# Nanobody variants against a Streptomyces OmpA-like protein

An arginine, set beside a proline in the loop between a helix and a strand, marked the binding site on this target, an OmpA-like peptidoglycan-associated protein from Streptomyces. All structures were predicted, and every outcome was computed from them rather than measured.

Target sequence: MTHELQAEVLFSRDSARLGGSARSRIASIAREIEQRAATRVRVAGFTDDLGSSTHGDVLSKQRADAVRDVLASELRPTAITVESRGFGERHPVASNATEAGRMKNRRVEISFT

Starting nanobody: EVQLVESGGGLVQPGGSLRLSCAASGFDFSFLAMSWVRQAPGKGLEWIGRIKIAGGTYYNPSLKSLVTISRDNSKNTLYLQMNSLRAEDTATYYCAKKGFGGKLMFNDLDGLDYWGQGTTVTVSS

This is the structural model for those sequences.
Amino acid sequence: MTHELQAEVLFSRDSARLGGSARSRIASIAREIEQRAATRVRVAGFTDDLGSSTHGDVLSKQRADAVRDVLASELRPTAITVESRGFGERHPVASNATEAGRMKNRRVEISFT
Amino acid sequence: EVQLVESGGGLVQPGGSLRLSCAASGFDFSFLAMSWVRQAPGKGLEWIGRIKIAGGTYYNPSLKSLVTISRDNSKNTLYLQMNSLRAEDTATYYCAKKGFGGKLMFNDLDGLDYWGQGTTVTVSS
């Protein structure tokens, strides 16, 4: 199961600081993880291709870590592993040539099994 | 840096009520579930309950009728309301949060890596 969440929904601009609308969305995903009795959760962060690739690598990891920490805090004590990784600008899902495509690429993916 | 500071403890008569506070700083309080834990003199740690980021709570079944956990995210403050206190409720009360990372967790005390110094409640006539 995979959820894609846009960075503009989750974070302040150019930041890993979670915004107010992120709380209910992450809480809902945590409930789904528990309802499905998942044992493994992965959080992947991504950026668009603007700025340096080094900045994107750092920001995407920080964003993935922020979401991971909220999920781990919300999950009841079970044998669940929650991992996070930043991918920077790698693995775009839309063209970086347009702002609409860049918005889609600026995302966090939450997957669980 | 993470800081958790409990307050509101003291001497209270049996049957009395008390509200404890936990002031939080150094992290984004509104995005983390928070726990209360207590330790009676000479006893082990006893998990009291947890409040989730959207306000849902769950409690140790043995304490459920005695306690209410709440939070005020605008004040970065966690609360524990205790009613009908008894001598056996004498303890040091701590607020705590989980640390970072996705550690395996098997009970409600696992992964509580950040603790306050505690506030002492003494229930005595």

At the start, the binder's CDR1 lay against target Leu18, Arg23 and Ser73. CDR2 reached target Glu34, Glu74 and the loop arginine, Arg76, while CDR3 ran from target Asp69 to Ile80.

1. Changing lysine 52 to phenylalanine in CDR2 ranked far lower than the start. The lysine had formed a salt bridge with target Glu34 and rested against Glu74, despite the nearby positive charge of Arg76. Phenylalanine cannot pair with either acid, a plausible cost, but the variant could not be placed reliably enough to confirm this.

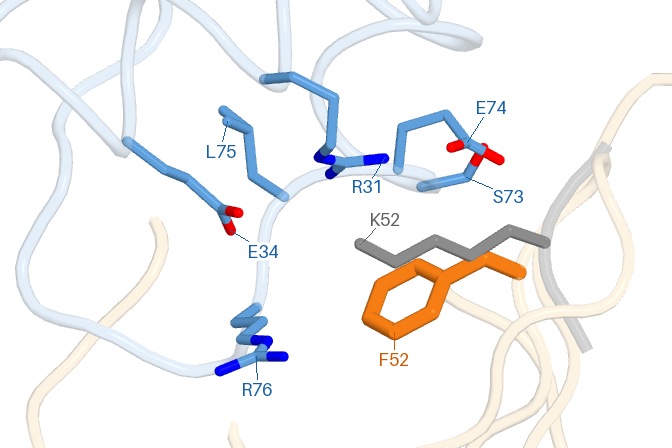
Lysine 52 to phenylalanine, with the old side chain gray, the new one orange and target residues including Glu34, Glu74 and Arg76 blue. The close-ups each come from a single predicted structure, whose polar contacts are dashed; the text follows the consensus of the predictions, so the two can differ.

2. Phenylalanine 31 to tyrosine in CDR1 was computed to be unfavorable. The original ring sat among target Leu18, Gly19, Ala22, Arg23 and Val70. An added hydroxyl may suit that largely nonpolar patch poorly, although the tyrosine's position remained uncertain.

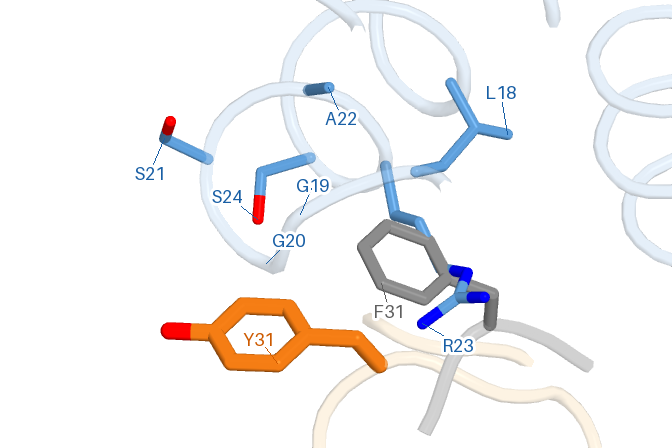
Phenylalanine 31 to tyrosine, with the target stretch from Leu18 to Ser24.

3. With alanine 54 changed to glutamate in CDR2, the nanobody was predicted to bind much more tightly. Alanine had made no lasting contact, whereas glutamate lay against target Ser24 and Ala27 and formed a salt bridge with Arg31. Its length and negative charge apparently suited this helix face, and the variant became the working design.

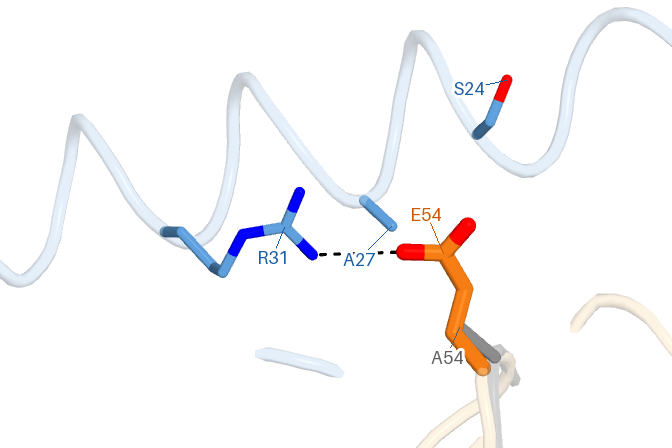
Alanine 54 to glutamate, with target Ser24, Ala27 and Arg31.

4. Tyrosine 58 to aspartate in CDR2, together with glycine 102 to aspartate in CDR3, ranked far higher. Neither old residue had much contact in the working design. Binder Asp58 now paired with target Arg76, while binder Asp102 paired with target Arg68, touched Glu83 and hydrogen-bonded to the Ser84 backbone. Binder Arg50 also took over from Lys52 as the partner of target Glu34. Matching acids to arginines probably helped, though this variant could not divide the credit. Both changes were carried forward.

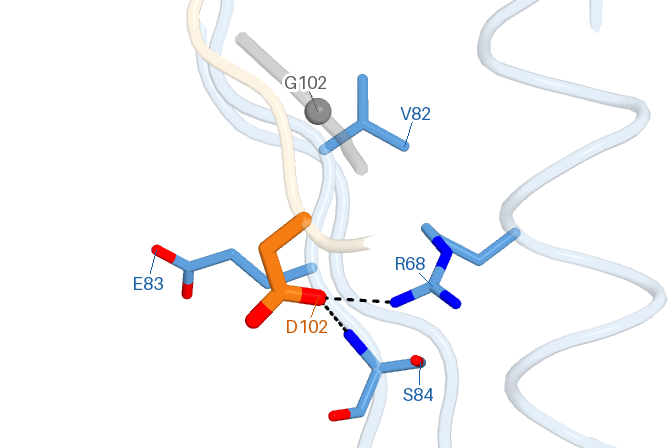
Glycine 102 to aspartate, with target Arg68, Val82, Glu83 and Ser84.

5. Phenylalanine 106 to isoleucine in CDR3 left the ranking essentially unchanged. The ring had rested on target Ala79, while isoleucine only grazed Pro77 to Ala79, and binder Asp58 lost its salt bridge. The contacts did not explain why these losses were tolerated. Phenylalanine stayed.

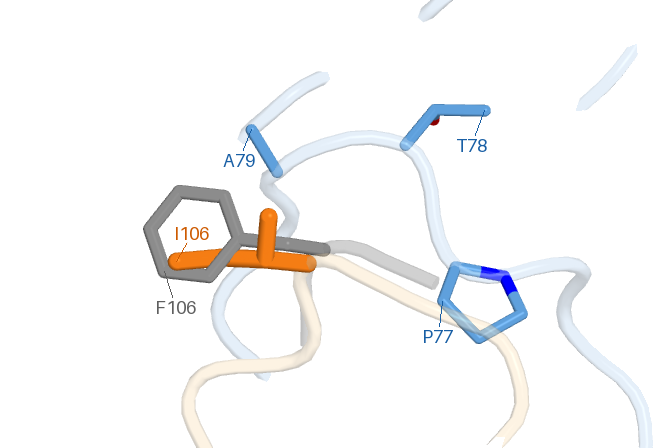
Phenylalanine 106 to isoleucine, with target Pro77, Thr78 and Ala79.

6. Methionine 105 to lysine in CDR3 was computed to be strongly unfavorable. Methionine had nestled among target Ala72, Pro77 and Ile80, with a main-chain hydrogen bond to Ile80. Lysine kept no consistent contact, probably because this nonpolar surface offered its charge no partner.

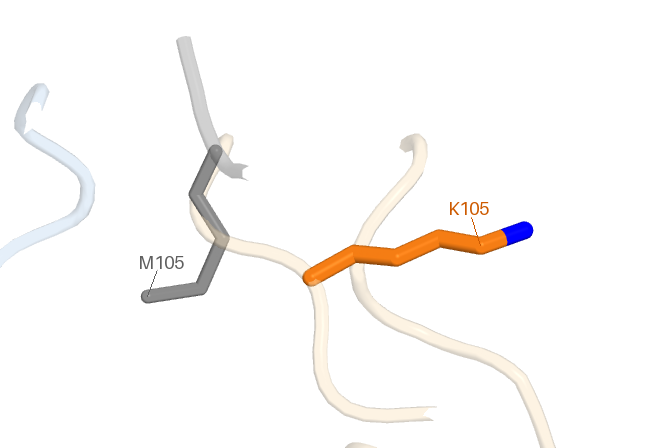
Methionine 105 to lysine, with the old binder laid onto the new pose and no target residue near enough to draw.

7. Aspartate 102 to arginine gave a variant predicted to bind more weakly. Contact with target Glu83 survived, but the Arg68 salt bridge and Ser84 hydrogen bond disappeared, as might be expected from reversing a charge beside an arginine.

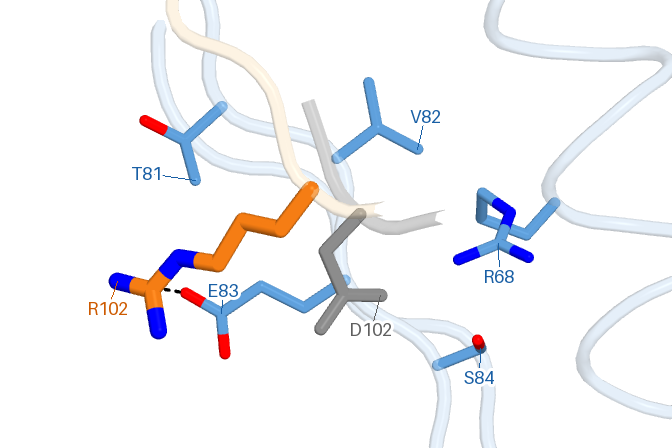
Aspartate 102 to arginine, with target Arg68 and Thr81 to Ser84.

8. Lysine 98 to proline at the base of CDR3 ranked lower. Proline still touched target Ser73, but binder Arg50 lost its hydrogen bonds to the backbone of target Ser73 and Glu74. The rigid ring may have altered how the loops sat on the target.

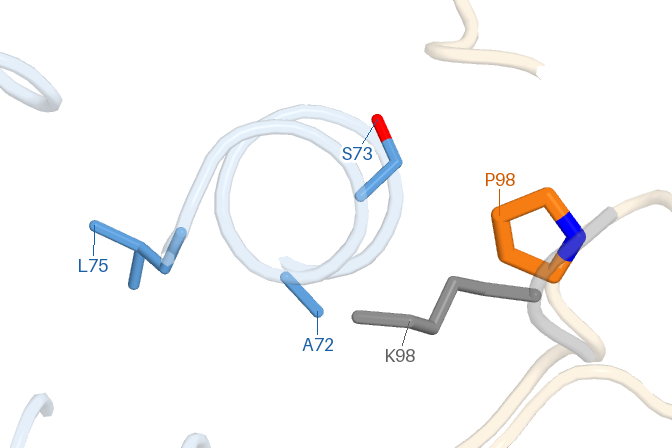
Lysine 98 to proline, with target Ala72, Ser73 and Leu75.

9. Changing aspartate 102 to tyrosine was computed to be unfavorable. The ring leaned on target Thr81 in place of the contacts with Arg68, Glu83 and Ser84, and neighboring binder Gly101 lost its hydrogen bond to target Arg68. Aromatic packing seemed a poor substitute for these polar links.

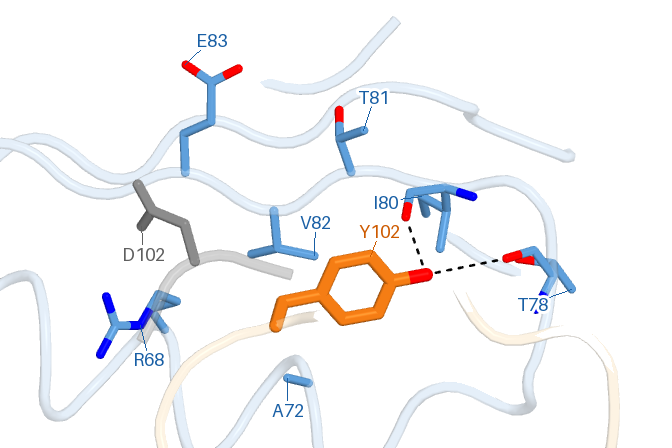
Aspartate 102 to tyrosine, with target residues including Arg68, Thr81 and Glu83.

10. Asparagine 107 to glutamate in CDR3 ranked far lower. Asparagine had only brushed target Pro77, and glutamate made no steady contact, a difference too small to explain the result. Binder Trp47 and Asp58 stopped packing against target Arg76, suggesting a wider shift.

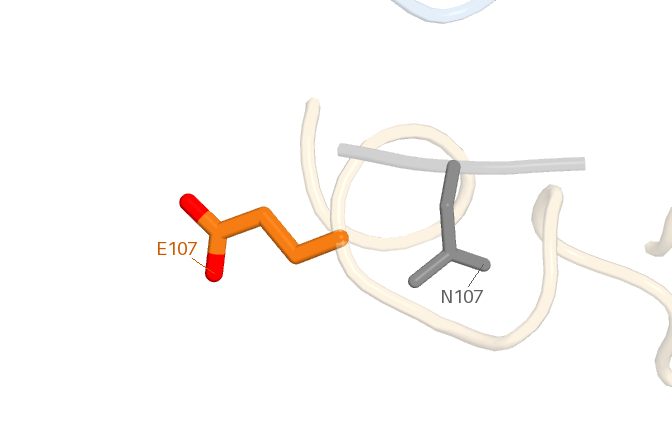
Asparagine 107 to glutamate, with the old binder laid onto the new pose and no target residue within drawing range.

11. Isoleucine 53 to methionine in CDR2, combined with aspartate 102 to glycine, was predicted to bind much more weakly. Methionine kept isoleucine's contacts with target Arg23, Ala27 and Glu74 and added Ile26 and Val70. Glycine gave up the bonds to target Arg68 and Ser84. That loss was a likely contributor, given the earlier variants at 102, but the changes were not separated.

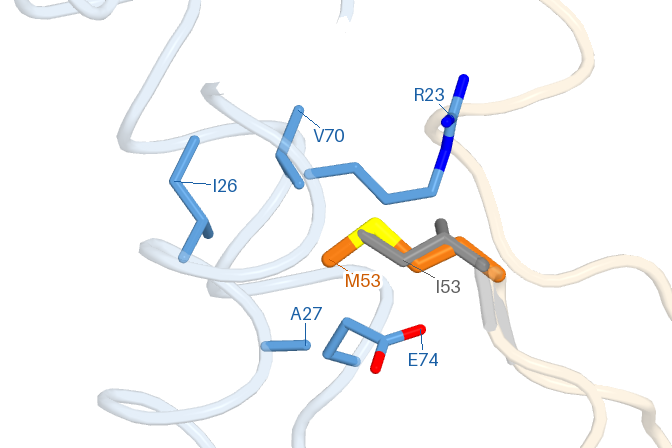
Isoleucine 53 to methionine, with target Arg23, Ile26, Ala27, Val70 and Glu74.

12. Methionine 105 to glycine ranked far below the working design. Glycine merely skimmed target Pro77 to Ala79 and lacked the main-chain bond to Ile80. Binder Leu104 moved onto target Ala72 and Ile80 but apparently could not replace the missing side chain.

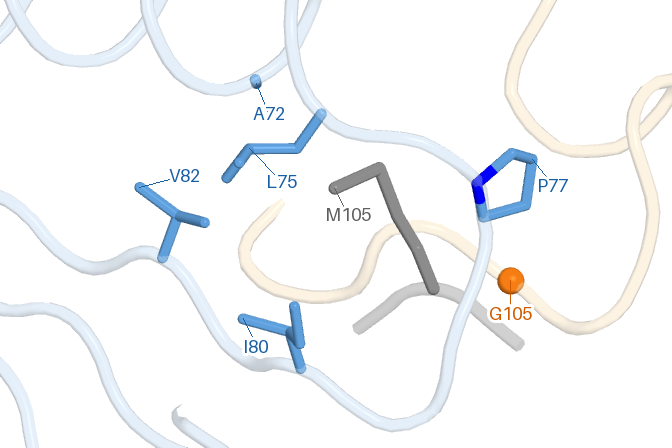
Methionine 105 to glycine, with target residues including Ala72, Pro77 and Ile80.

13. Aspartate 108 to tryptophan in CDR3 was computed to be favorable. In the working design the aspartate had formed a salt bridge with target Arg76, whereas tryptophan lay against both Arg76 and Pro77. A broad ring can cover arginine and proline surfaces well, which may have outweighed losing that bridge and the one between binder Arg50 and target Glu34. The change joined the working design.

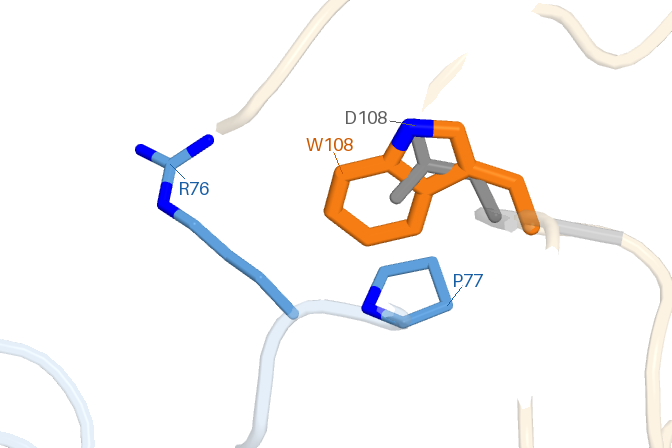
Aspartate 108 to tryptophan, with target Arg76 and Pro77.

14. Methionine 105 to tryptophan ranked lower. The ring reached target Ala72 and Pro77 but not Ile80, and main-chain bonding moved from Ala79 and Ile80 to Thr78. Binder Lys103 also lost its backbone bond to target Val82, so the bulk probably pushed CDR3 out of step with the strand.

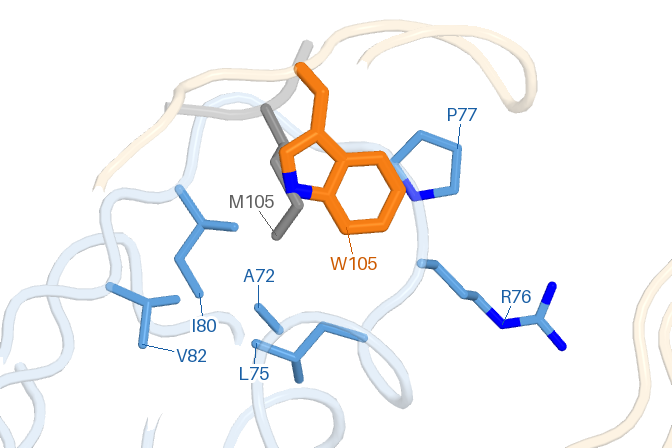
Methionine 105 to tryptophan, with target residues including Ala72, Pro77, Ile80 and Val82.

15. Aspartate 102 to histidine plus asparagine 107 to phenylalanine was predicted to bind more weakly. Histidine lay along target Val82 to Ser84 and bonded to the Val82 backbone, but lacked the Arg68 salt bridge. Phenylalanine, like asparagine, hardly reached target Pro77. Binder Met105 also left target Ile80, and neither change could be blamed alone.

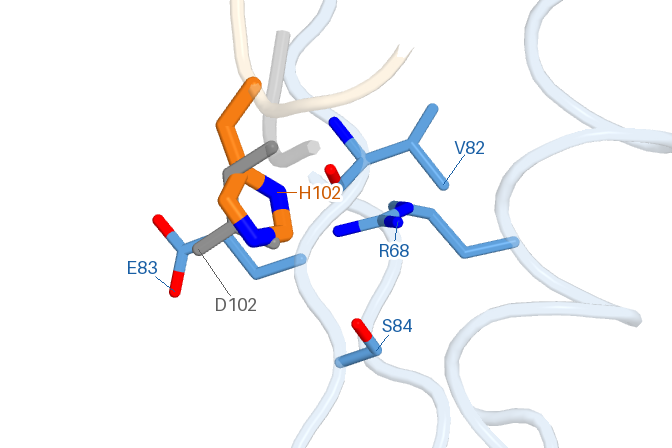
Aspartate 102 to histidine, with target Arg68 and Val82 to Ser84.

16. Methionine 105 to glycine, now in the design carrying Trp108, was computed to be unfavorable. A backbone bond to target Thr78 replaced methionine's packing and its bonds to Ala79 and Ile80. Binder Gly101 also lost its bonds to target Arg68 and Asp69, suggesting that methionine helped position the wider loop.

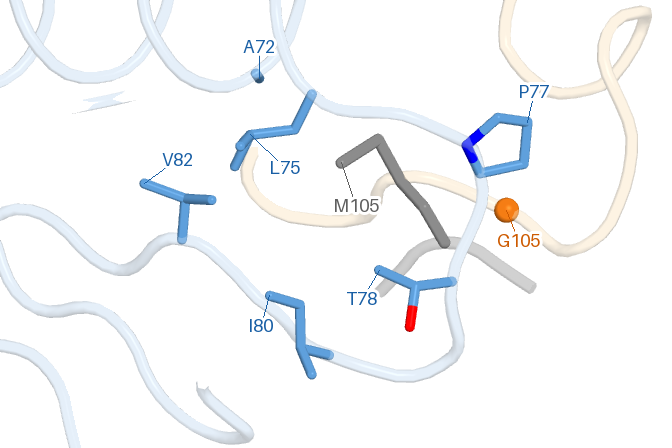
Methionine 105 to glycine, with target residues including Ala72, Pro77, Thr78 and Ile80.

17. Phenylalanine 100 to tyrosine in CDR3 ranked about level with the working design. Tyrosine settled against target Asp69, which phenylalanine had only grazed, but the fuller contact brought no clear predicted gain and the change was not kept.

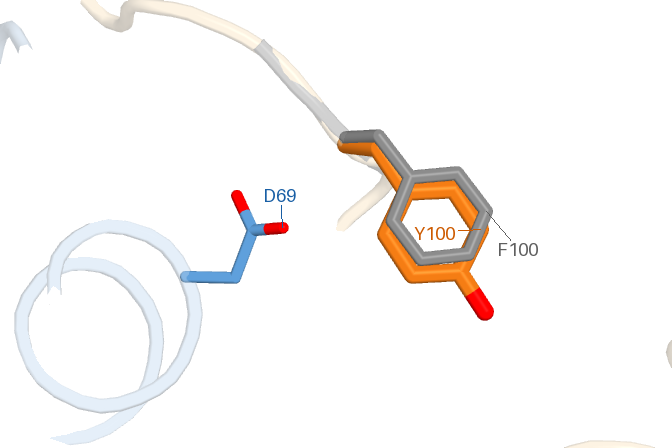
Phenylalanine 100 to tyrosine, with target Asp69.

18. Isoleucine 53 to methionine with aspartate 102 to glutamate ranked lower. Methionine again added target Ile26 and Val70. Glutamate touched target Glu83 but missed the bonds to Arg68 and Ser84 despite keeping the charge. Its extra length may have spoiled the geometry, although a cost from methionine could not be excluded.

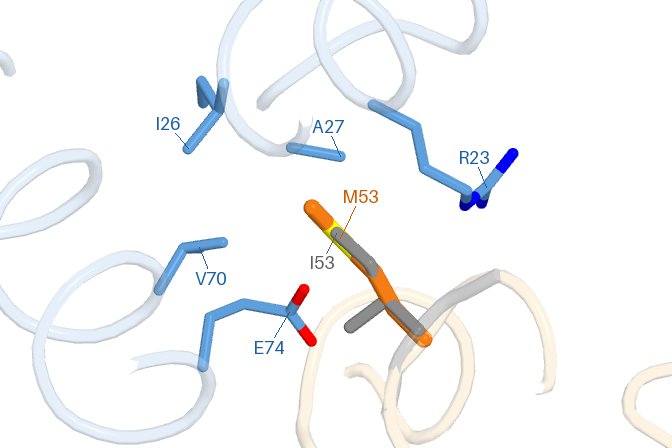
Isoleucine 53 to methionine, shown among target Arg23, Ile26, Ala27, Val70 and Glu74.

19. With isoleucine 53 changed to lysine, the nanobody was predicted to bind far more weakly. Lysine gained a salt bridge with target Glu74 but lost the backbone hydrogen bond to it and the packing on Ala27. Next door, binder Glu54 lost its pairing with target Arg31. The new charge pair apparently did not repay the disruption.

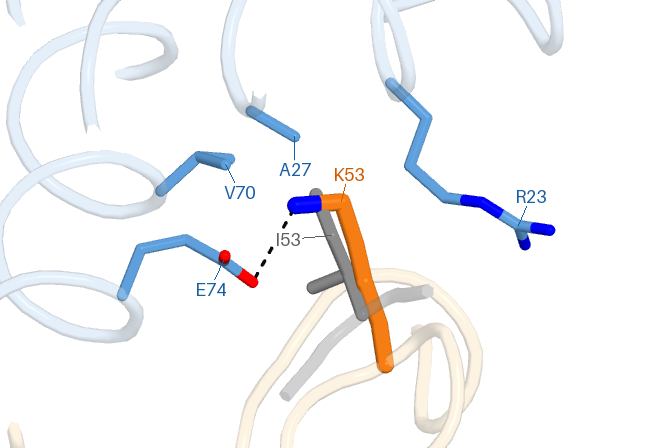
Isoleucine 53 to lysine, with target Arg23, Ala27, Val70 and Glu74.

The best design was variant 13, which ranked far above the start. It carried alanine 54 to glutamate, tyrosine 58 to aspartate, glycine 102 to aspartate and aspartate 108 to tryptophan.

Final nanobody: EVQLVESGGGLVQPGGSLRLSCAASGFDFSFLAMSWVRQAPGKGLEWIGRIKIEGGTDYNPSLKSLVTISRDNSKNTLYLQMNSLRAEDTATYYCAKKGFGDKLMFNWLDGLDYWGQGTTVTVSS

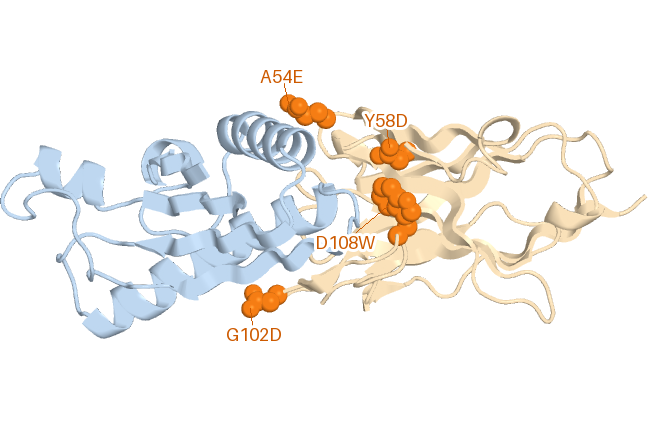
The final complex, with the target pale blue, the binder pale orange and the side chains that differ from the start as orange spheres.

The predictions favored acids facing the target's arginines: binder Glu54 at Arg31, Asp102 at Arg68 and, less certainly because it was never changed alone, Asp58 at Arg76. Every variant that replaced Asp102 ranked lower. At binder position 108, however, tryptophan covering target Arg76 and Pro77 was preferred to another acid.

They also favored nonpolar binder side chains of fitting size: Phe31 near target Leu18 and Val70, Ile53 against target Arg23 and Ala27, and Met105 among target Ala72, Pro77 and Ile80, with the CDR3 backbone paired to the target strand. Binder positions 100 and 106 each tolerated the one substitution tried. The changes to avoid, by these predictions, were tyrosine at 31, phenylalanine at 52, lysine at 53, proline at 98, glutamate at 107, and a charged, much bulkier or absent side chain at 105.